# Swapping side chains on a minibinder against translationally-controlled tumor protein

The surface covered by this binder was a helical patch on the translationally-controlled tumor protein homolog from Percomorphaceae, where lysines lay among methionines, valines and other nonpolar residues. The binder was a helical miniprotein of 66 residues. Every structure and every gain or loss in binding described here came from computation, and none was checked by experiment.

Target sequence: MMLAWSVVICSFLPFPSTGDEMFSDAFKVKESENGIFFEVEGKTVTRTEGFDDSLIAANASAEEATEGNESSTISGVDIVLNHKLQETGFDKKQYMTYIKDYVKAVKAKLQETKPDRVESFMADIQPEVKKILGNIKNYQFFTGESMNPEGMVGLLDYREDGITPFMLFFKDGLEIEKC

Starting binder: SEEEDNQTRINYFMLLWSLEELIESGKEGEKDKAMFRRMHKKYEKEPKVVYFRNDELKKLRKLLGQ

Here is the predicted structure of the unmutated complex.
């Protein structure tokens, strides 16, 4: 159905460039009111882990197929699975160190590319970081596929229903590609 | 008390971060420097609330004329 509308799916790529894709607008994406985050709504899904079970069964005449191949079924948030995002952990101290360095890098990029954005970015990002720190136990954290330690870390949370997942990504740390 | 300690850690971090940004932008005044000195002195002996590395603190002290 979307192909009939000539809509190009946009990829959202993190700074610094690593070839990672954090998400695409194939998901429901909206911008937070202060423009600090993209909010990306997902679903919890169960999927085959890129293995064809019938192919595995056809080749399973040897113990290699049974012992070398893990379960072909996984459950997780579709955003995470589709973009091969990698879960990482932070305590409060680790996040404080990470986020101060990350924001400094984004600020430096904005000073070069969008200097008029720098003041509002810094004014809005610090209260948002304070809120993250105050609720840090409630988030799961995900890097891009490459697991760049200096790169963007997306946050996973759930709506008030406790079931619907959504992710937060720093808008100013993304480039939009293939629109 | 652990929740109060956590909130103190967050507040201290946010204050020092905002002061660092003011100093790096050249917009700091004497009251900002005094606030930094007061907060740093209050919390420097509380290792669980200080996250700045020694080299970062040394740079900030130098920029503030300490």
């Amino acid at each position: 159905m979307m192909l009939a509308w000539s809509v190009v799916i946009c990829s959202f790529l993190p700074f610094p460039s690593t070839g990672d894709e954090m998400f695409s607008d194939a998901f429901k994406v909206k911008e937070s009111e202060n423009g600090i985050f993209f909010e990306v709504e997902g679903k919890t899904v169960t999927r085959t882990e890129g293995f064809d079970d019938s192919l595995i069964a056809a080749n399973a005449s040897a113990e290699e197929a049974t012992e070398g191949n893990e379960s072909s079924t996984i459950s997780g948030v579709d955003i995470v699975l589709n973009h091969k995002l990698q879960e990482t952990g932070f305590d409060k101290k680790q996040y404080m160190t990470y986020i101060k360095d990350y924001v400094k890098a984004v600020k430096a990029k904005l000073q070069e590319t969008k200097p008029d954005r720098v003041e509002s970015f810094m004014a809005d990002i610090q209260p948002e970081v304070k809120k993250i720190l105050g609720n840090i136990k409630n988030y799961q954290f995900f890097t891009g596929e490459s697991m760049n330690p200096e790169g963007m870390v997306g946050l996973l949370d759930y709506r008030e229903d406790g079931i619907t997942p959504f992710m937060l990504f720093f808008k100013d740390g993304l480039e939009i590609e293939k629109c | 008390s652990e929740e109060e300690d956590n909130q103190t850690r967050i507040n201290y971090f946010m204050l020092l971060w905002s002061l660092e940004e003011l100093i790096e932008s050249g917009k700091e005044g004497e009251k900002d420097k005094a606030m930094f000195r007061r907060m740093h002195k209050k919390y420097e002996k509380e290792p669980k609330v200080v996250y700045f590395r020694n080299d970062e603190l040394k740079k900030l002290r130098k920029l503030l004329g300490q």

All swaps were in the binder, and any residue numbered above 66 belongs to the target. At the start, helix 1 of the binder laid I10, F13, M14 and W17 across the patch, while E20 and E21 formed salt bridges with target K100 and K107. Helix 2 added contacts through Y51, F52 and E56. Each design was built on and compared with the best one so far, called the parent sequence.

## Design 1: R9E and P47F

R9, in helix 1, only grazed target M96, and P47, in helix 2, had no lasting contact. Benchmarked against the starting binder, the pair ranked higher for predicted binding and became the parent sequence.

E9 lay against target K92 and M96 and formed a salt bridge with K92, while F47 just brushed K93. Binder N6 gained a hydrogen bond to K92, and V49 settled against K93 as Y51 left K93 and M96. Replacing a positive charge with a negative one beside a lysine probably helped, although neither swap was tested alone.

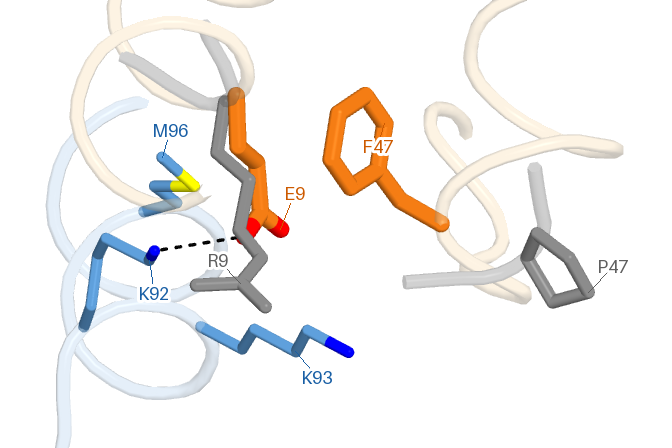
R9E and P47F with target K92, K93 and M96, showing old side chains in gray, new ones in orange and target residues in blue. Throughout, dashed lines are the polar contacts of just the one model drawn; the text goes by what most predictions agree on, which may be fewer bonds.

## Design 2: Y51I

Y51, in helix 2, now rested against target K100. The computed comparison of Y51I with the parent sequence came out about even, so the swap was not kept.

I51 made only glancing contact with K100, but binder F52 moved against that lysine. The neighboring ring may have made up for the lost tyrosine.

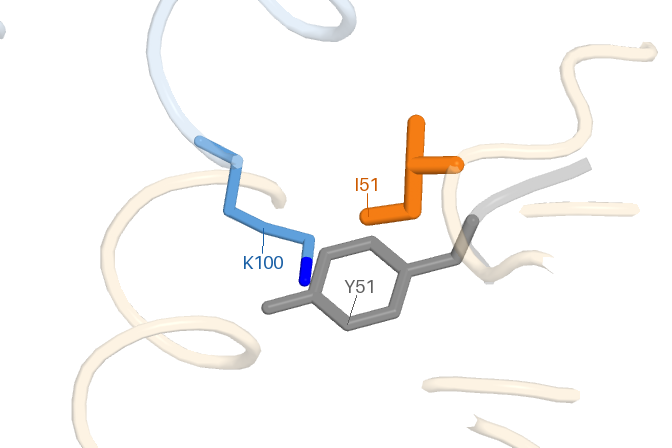
Y51I beside target K100.

## Design 3: E9D, F13Y and F47W

E9 touched target K92 and M96, F13 sat among M96, K100 and L133, and F47 brushed K93. The model said these swaps together weakened the interface, and they were dropped.

D9 kept the salt bridge to K92 but no longer reached M96. Y13 hydrogen bonded to the backbone of M96 and stayed against M96 and L133, yet lost K100, which binder F52 now touched. W47 made no lasting contact. The new hydrogen bond apparently did not repay the lost packing, though the cost could not be assigned to one swap.

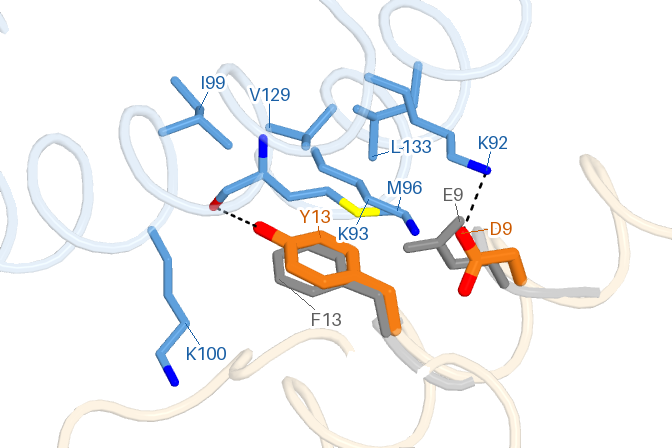
F13Y and E9D with target residues including K92, M96, K100 and L133.

## Design 4: E56R

E56, in helix 2, formed a salt bridge with target K100 but also sat near the like charge of D101. The predicted verdict on E56R was neutral for binding, and the parent sequence stayed.

R56 found no stable partner, and binder R53 lost a salt bridge to D101. Meanwhile Y51, N54 and the backbone of F52 picked up hydrogen bonds to K100. The attraction and repulsion around E56 may have roughly cancelled, leaving little to lose.

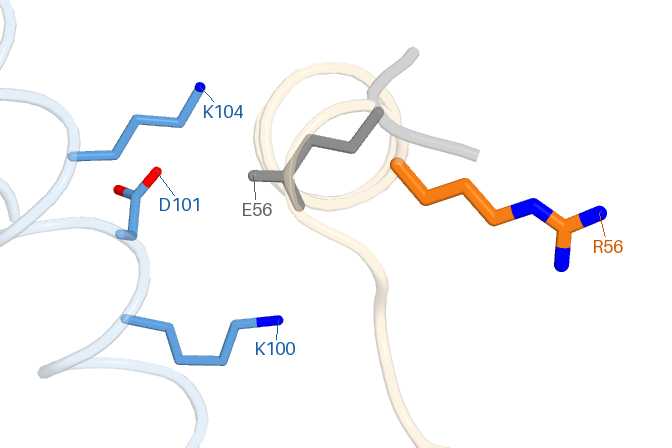
E56R near target K100, D101 and K104.

## Design 5: F13R and F47L

F13 lay between target M96, K100 and L133, whereas F47 had only its light contact with K93. Against the parent sequence, this variant ranked far lower for predicted binding and was discarded.

The binder shifted on the target. R13 merely skimmed M96 and T97, and L47 had no consistent contact. Binder N6 and E9 lost their hold on K92, although Q7 gained a hydrogen bond to it and M14 moved against M96 and V129. The likeliest cause was putting a positive charge in a greasy site flanked by lysines, but F47L may have contributed.

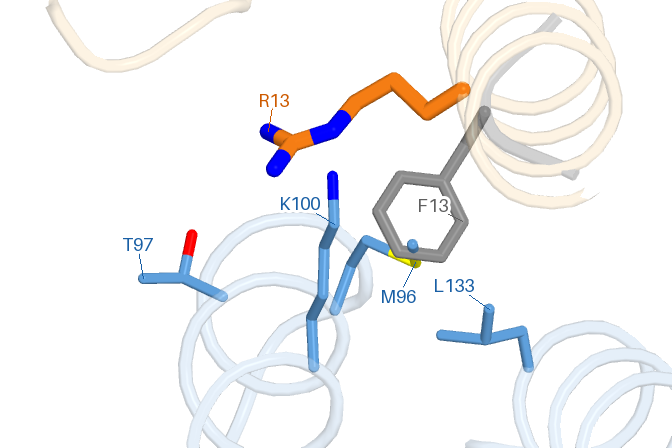
F13R with target M96, T97, K100 and L133.

## Design 6: E56S

E56 again started between the opposite charges of target K100 and D101. With serine there, computed binding was about equivalent to that of the parent sequence, and the swap was not adopted.

S56 only brushed target K104. Both arginine and serine had now removed the salt bridge at no clear predicted cost, suggesting that this position contributed little overall.

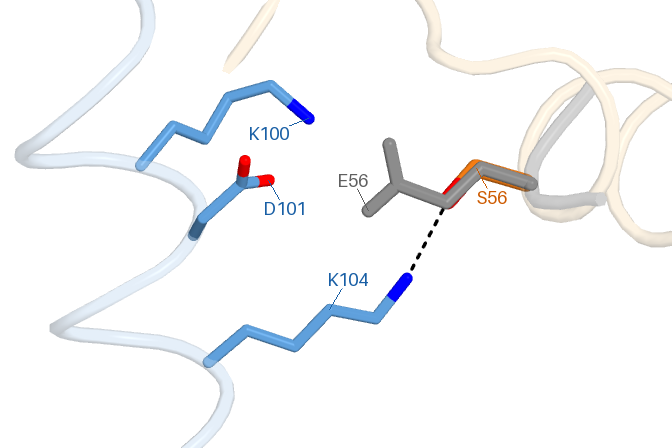
E56S near target K100, D101 and K104.

## Design 7: F13I, E20Q and E56W

F13 spanned target M96, K100 and L133, while E20 in helix 1 and E56 in helix 2 each paired with K100. According to the model, the combination weakened the interface, so it was not carried forward.

I13 reached only M96, and Q20 kept just a faint contact with K100. W56 lay against K100 and D101, binder W17 gained M96, and Y51 hydrogen bonded to K100. Losing the broad ring at position 13 along with the acids around K100 plausibly outweighed those additions.

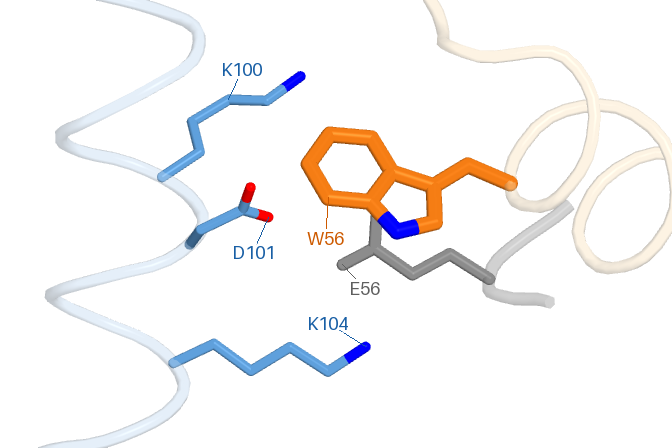
E56W with target K100, D101 and K104.

## Design 8: K27P

K27, in the binder's loop, lightly touched target E119. K27P was predicted to be neutral for binding, and the lysine stayed.

P27 did not engage the target, but binder S25 gained a hydrogen bond to K107. In helix 2, V49 left K93, R53 lost its salt bridge to D101, and E56 moved clear of that same acid. These peripheral gains and losses seemed to balance.

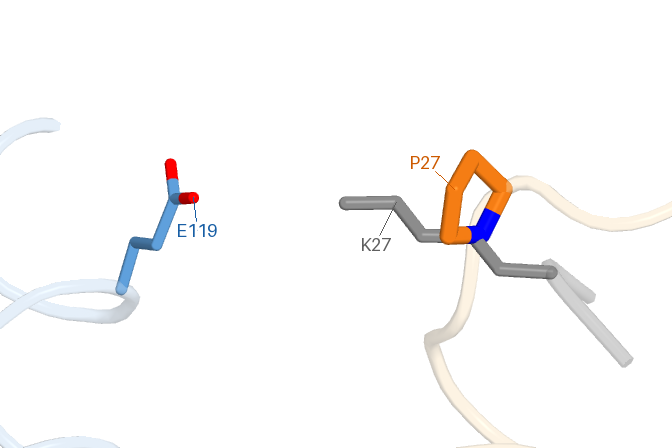
K27P near target E119.

## Design 9: E9D and V49I

E9 reached target K92 and M96, and V49, in helix 2, leaned on K93. Measured by predicted binding, the variant ranked below the parent sequence and was set aside.

I49 kept the K93 contact. As in design 3, D9 held the salt bridge to K92 but lost M96. Aspartate is one methylene shorter than glutamate, so reach may have mattered as well as charge, though E9D was never tried alone.

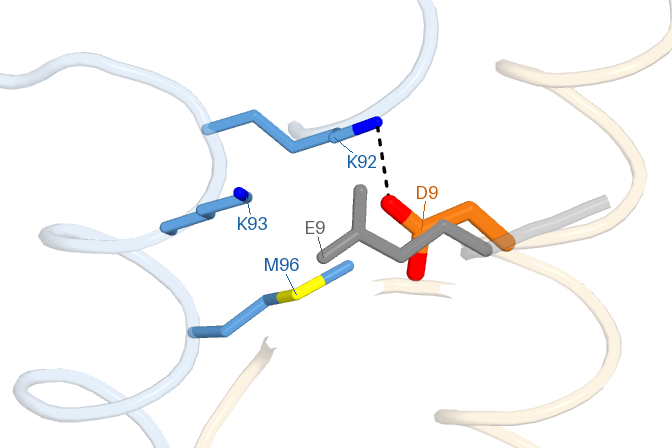
E9D with target K92, K93 and M96.

## Design 10: N6D, G26P and F52I

N6, in helix 1, hydrogen bonded to target K92. G26 in the loop had no regular contact, and F52 in helix 2 grazed K100. The computed comparison came out better for this variant, which became the parent sequence.

D6 formed a salt bridge with K92, joining E9 at that lysine. Neither P26 nor I52 engaged the target, but helix 2 rearranged its contacts. Y51 lay against K93 with a backbone hydrogen bond, and D55 paired with K93. V49 left that lysine, R53 lost its bridge to D101, and E56 no longer crowded D101. Better charge pairing at K92 and K93 was a plausible explanation, but the swaps shared the credit.

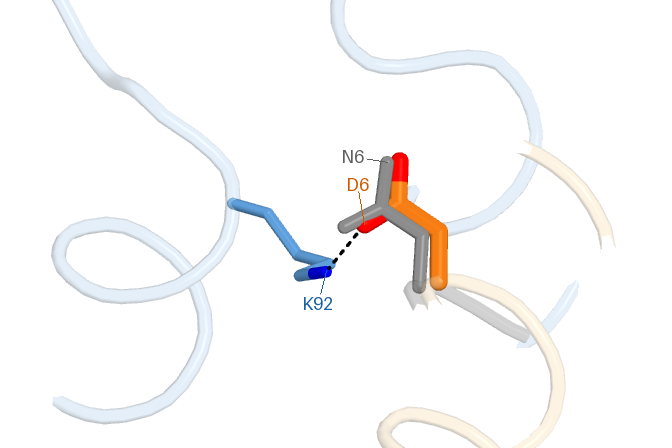
N6D beside target K92.

## Design 11: Q7D, F13M and Y51F

Q7, in helix 1, brushed target K130. F13 occupied its site at M96, K100 and L133, and Y51 held K93. The model said the swaps weakened the interface, and none was kept.

D7 had no persistent contact. M13 lay toward K92, K93 and M96, giving up K100 and L133, while binder W17 gained M96. F51 only skimmed K93, and D55 lost its salt bridge there. A flexible methionine may have filled the site less well than a flat ring, and the looser hold on K93 could have added to the loss.

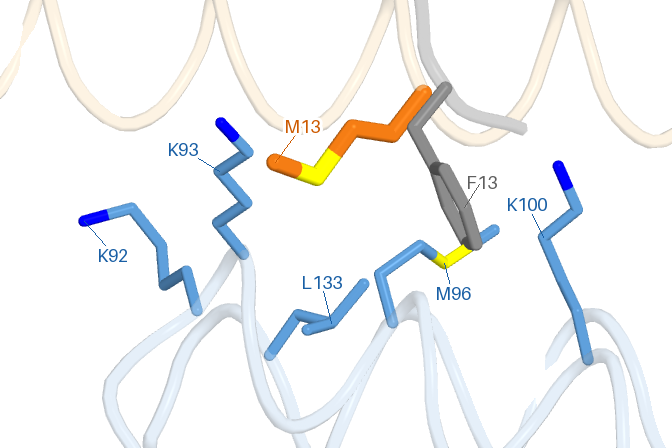
F13M with target K92, K93, M96, K100 and L133.

## Design 12: D6Q, M14Y and Y51D

D6 paired with target K92, M14 in helix 1 lay against Q126 and K130, and Y51 rested on K93. The predicted verdict was destabilizing for binding, leaving the parent sequence in place.

Q6 traded the salt bridge for packing and a backbone hydrogen bond at K92, and E9 stopped packing against that lysine. Y14 touched Q126, P127 and K130, and D51 formed a salt bridge with K93. Binder W17 added a backbone hydrogen bond to Q126, and K27 met E119. With so much gained, the contacts did not clearly explain the result, though weaker charge pairing at K92 was one candidate.

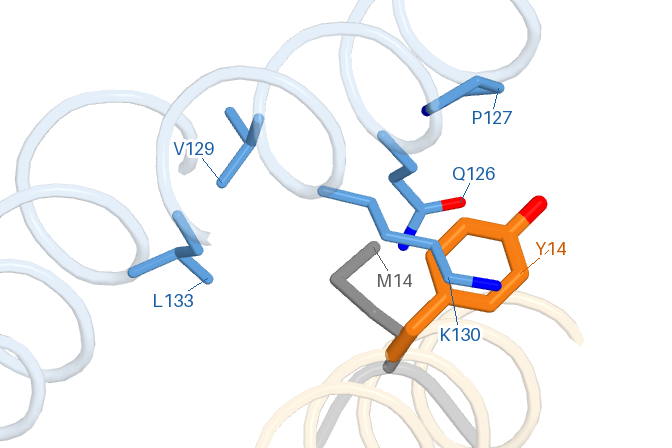
M14Y with target residues including Q126, P127 and K130.

## Design 13: E9Q and S18L

E9 now lay along target K92 and formed a salt bridge with it, while S18, in helix 1, just reached Q126. This variant ranked far below the parent sequence for predicted binding and was dropped.

The model could not place the binder reliably, so there were no new contacts to interpret. Glutamine would have removed a charge that suited K92, and leucine might have crowded Q126, but either explanation remained a guess.

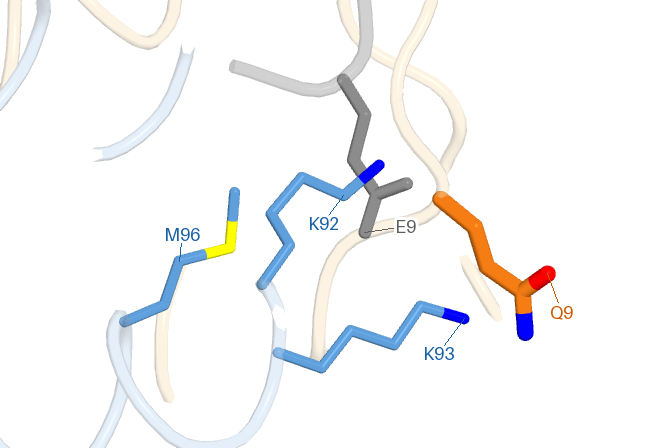
E9Q with target K92, K93 and M96, with the variant laid onto the parent sequence's pose.

## Design 14: M14Q

M14 rested against target Q126 and K130. With glutamine in its place, computed binding came out far worse, and methionine was retained.

Again no trustworthy bound arrangement emerged, this time from a single swap. Glutamine is close to methionine in length but ends in a polar amide. That suggested the position needed a nonpolar surface to lie along the carbon chains of Q126 and K130.

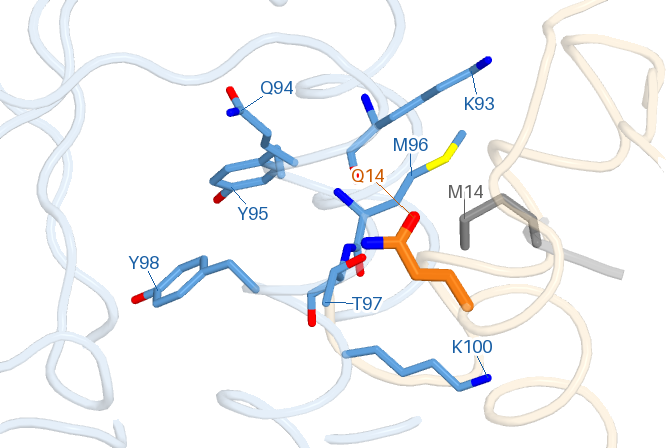
M14Q with target residues including K93, M96 and K100, with the variant laid onto the parent sequence's pose.

## Design 15: E2R

E2, at the start of helix 1, made no lasting contact with the target. The model said E2R left the interface about as strong as before, and the parent sequence was unchanged.

R2 also stayed free of the target. The charge reversal was probably tolerated because it lay outside the contact area.

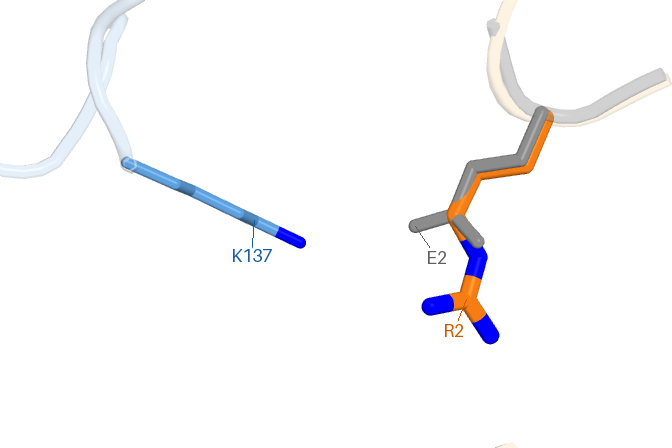
E2R with target K137.

## Design 16: Y51L

Y51 lay against target K93 and made a backbone hydrogen bond with it. The predicted verdict on Y51L was stabilizing for binding, and this design became the parent sequence.

L51 kept the packing against K93 without the hydrogen bond, so the contacts alone did not explain the gain. Leucine may have fitted the lysine's carbon chain more comfortably or favored the binder's helix. Isoleucine had brought no predicted gain in design 2, but it branches closer to the backbone, and position 51 had then faced K100.

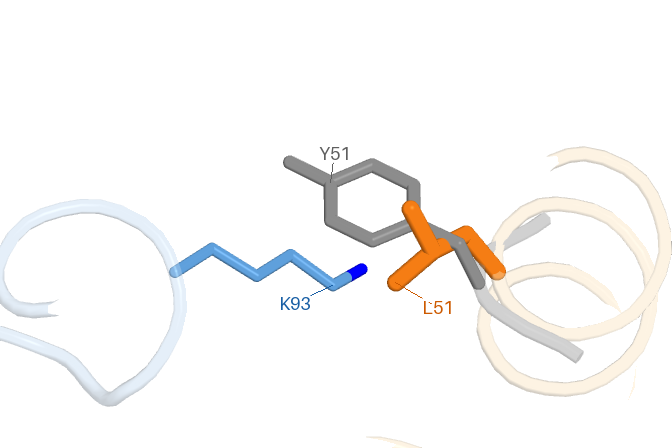
Y51L beside target K93.

## Design 17: E20R, E21D and L51F

E20 paired with target K100, E21 paired with K107 and touched M122, and L51 leaned on K93. Benchmarked against the parent sequence, the variant ranked far lower for predicted binding and was not kept.

D21 and F51 preserved the contacts of the residues they replaced, and binder E9 regained M96. R20, however, lost K100, and so did the neighboring W17. Repulsion between arginine and lysine was the most visible suspect, though the other swaps could have carried costs of their own.

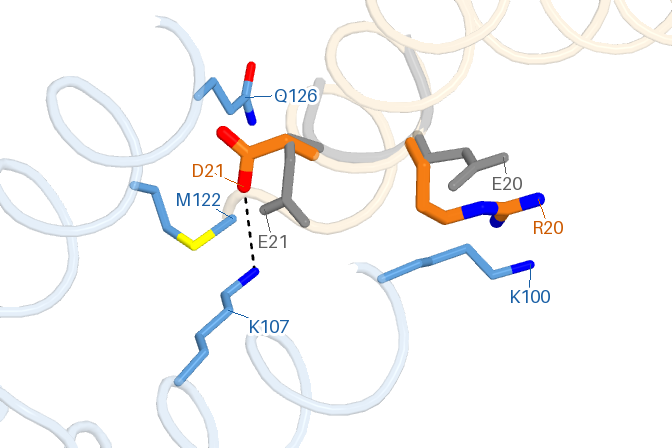
E21D and E20R with target K100, K107, M122 and Q126.

## Design 18: I10V and E20R

I10, in helix 1, sat against target K92 and L133, and E20 held its salt bridge to K100. The computed comparison with the parent sequence came out worse, so both swaps were dropped.

V10 kept the same partners. Once more R20 did not engage the target and W17 came away from K100. The repeat suggested that E20 helped hold that lysine against the tryptophan, although E20R was never tested alone.

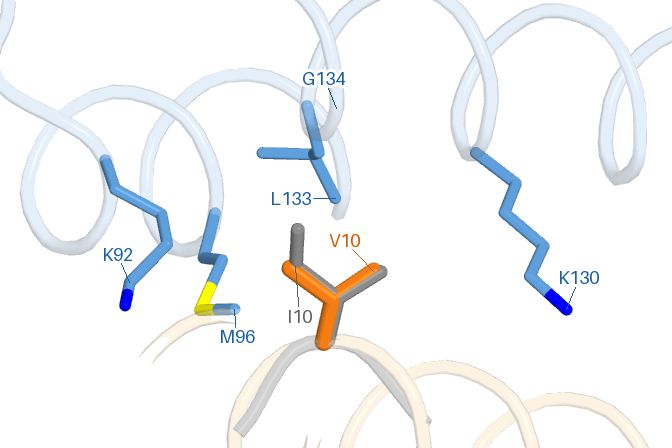
I10V with target residues including K92, K130 and L133.

## The final binder

The best was design 16, which carried N6D, R9E, G26P, P47F, Y51L and F52I. It ranked far above the starting binder for predicted binding, and its interface was modelled with confidence.

Final binder: SEEEDDQTEINYFMLLWSLEELIESPKEGEKDKAMFRRMHKKYEKEFKVVLIRNDELKKLRKLLGQ

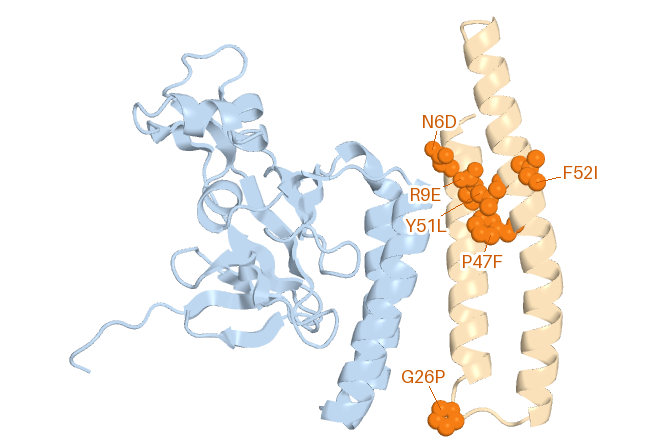
The whole final complex, with the target in pale blue, the binder in pale orange and side chains that differ from the start as orange spheres.

## What this target wants from a binder

The predictions favored a nonpolar stripe on helix 1, made of I10, F13, M14 and W17. It covered target M96, V103, V129 and L133 along with the carbon chains of K92, K100, Q126 and K130. Methionine at position 14 had the most direct support. Every design that replaced F13 was also predicted to bind less well, though always with other swaps present.

Around that stripe, the predictions favored acids facing the target's lysines: D6 and E9 at K92, E20 at K100, E21 at K107 and D55 at K93. Leucine at position 51 suited K93. Positions 2, 27 and 56 tolerated the swaps tried, even though K27 paired with target E119 in the final model.

The changes to avoid, on these predictions, were a polar amide at position 14 and, less certainly, arginine at 13 or 20 and shortening or neutralizing E9. Extra contacts were a poor guide on their own, since several designs gained them and still lost predicted affinity.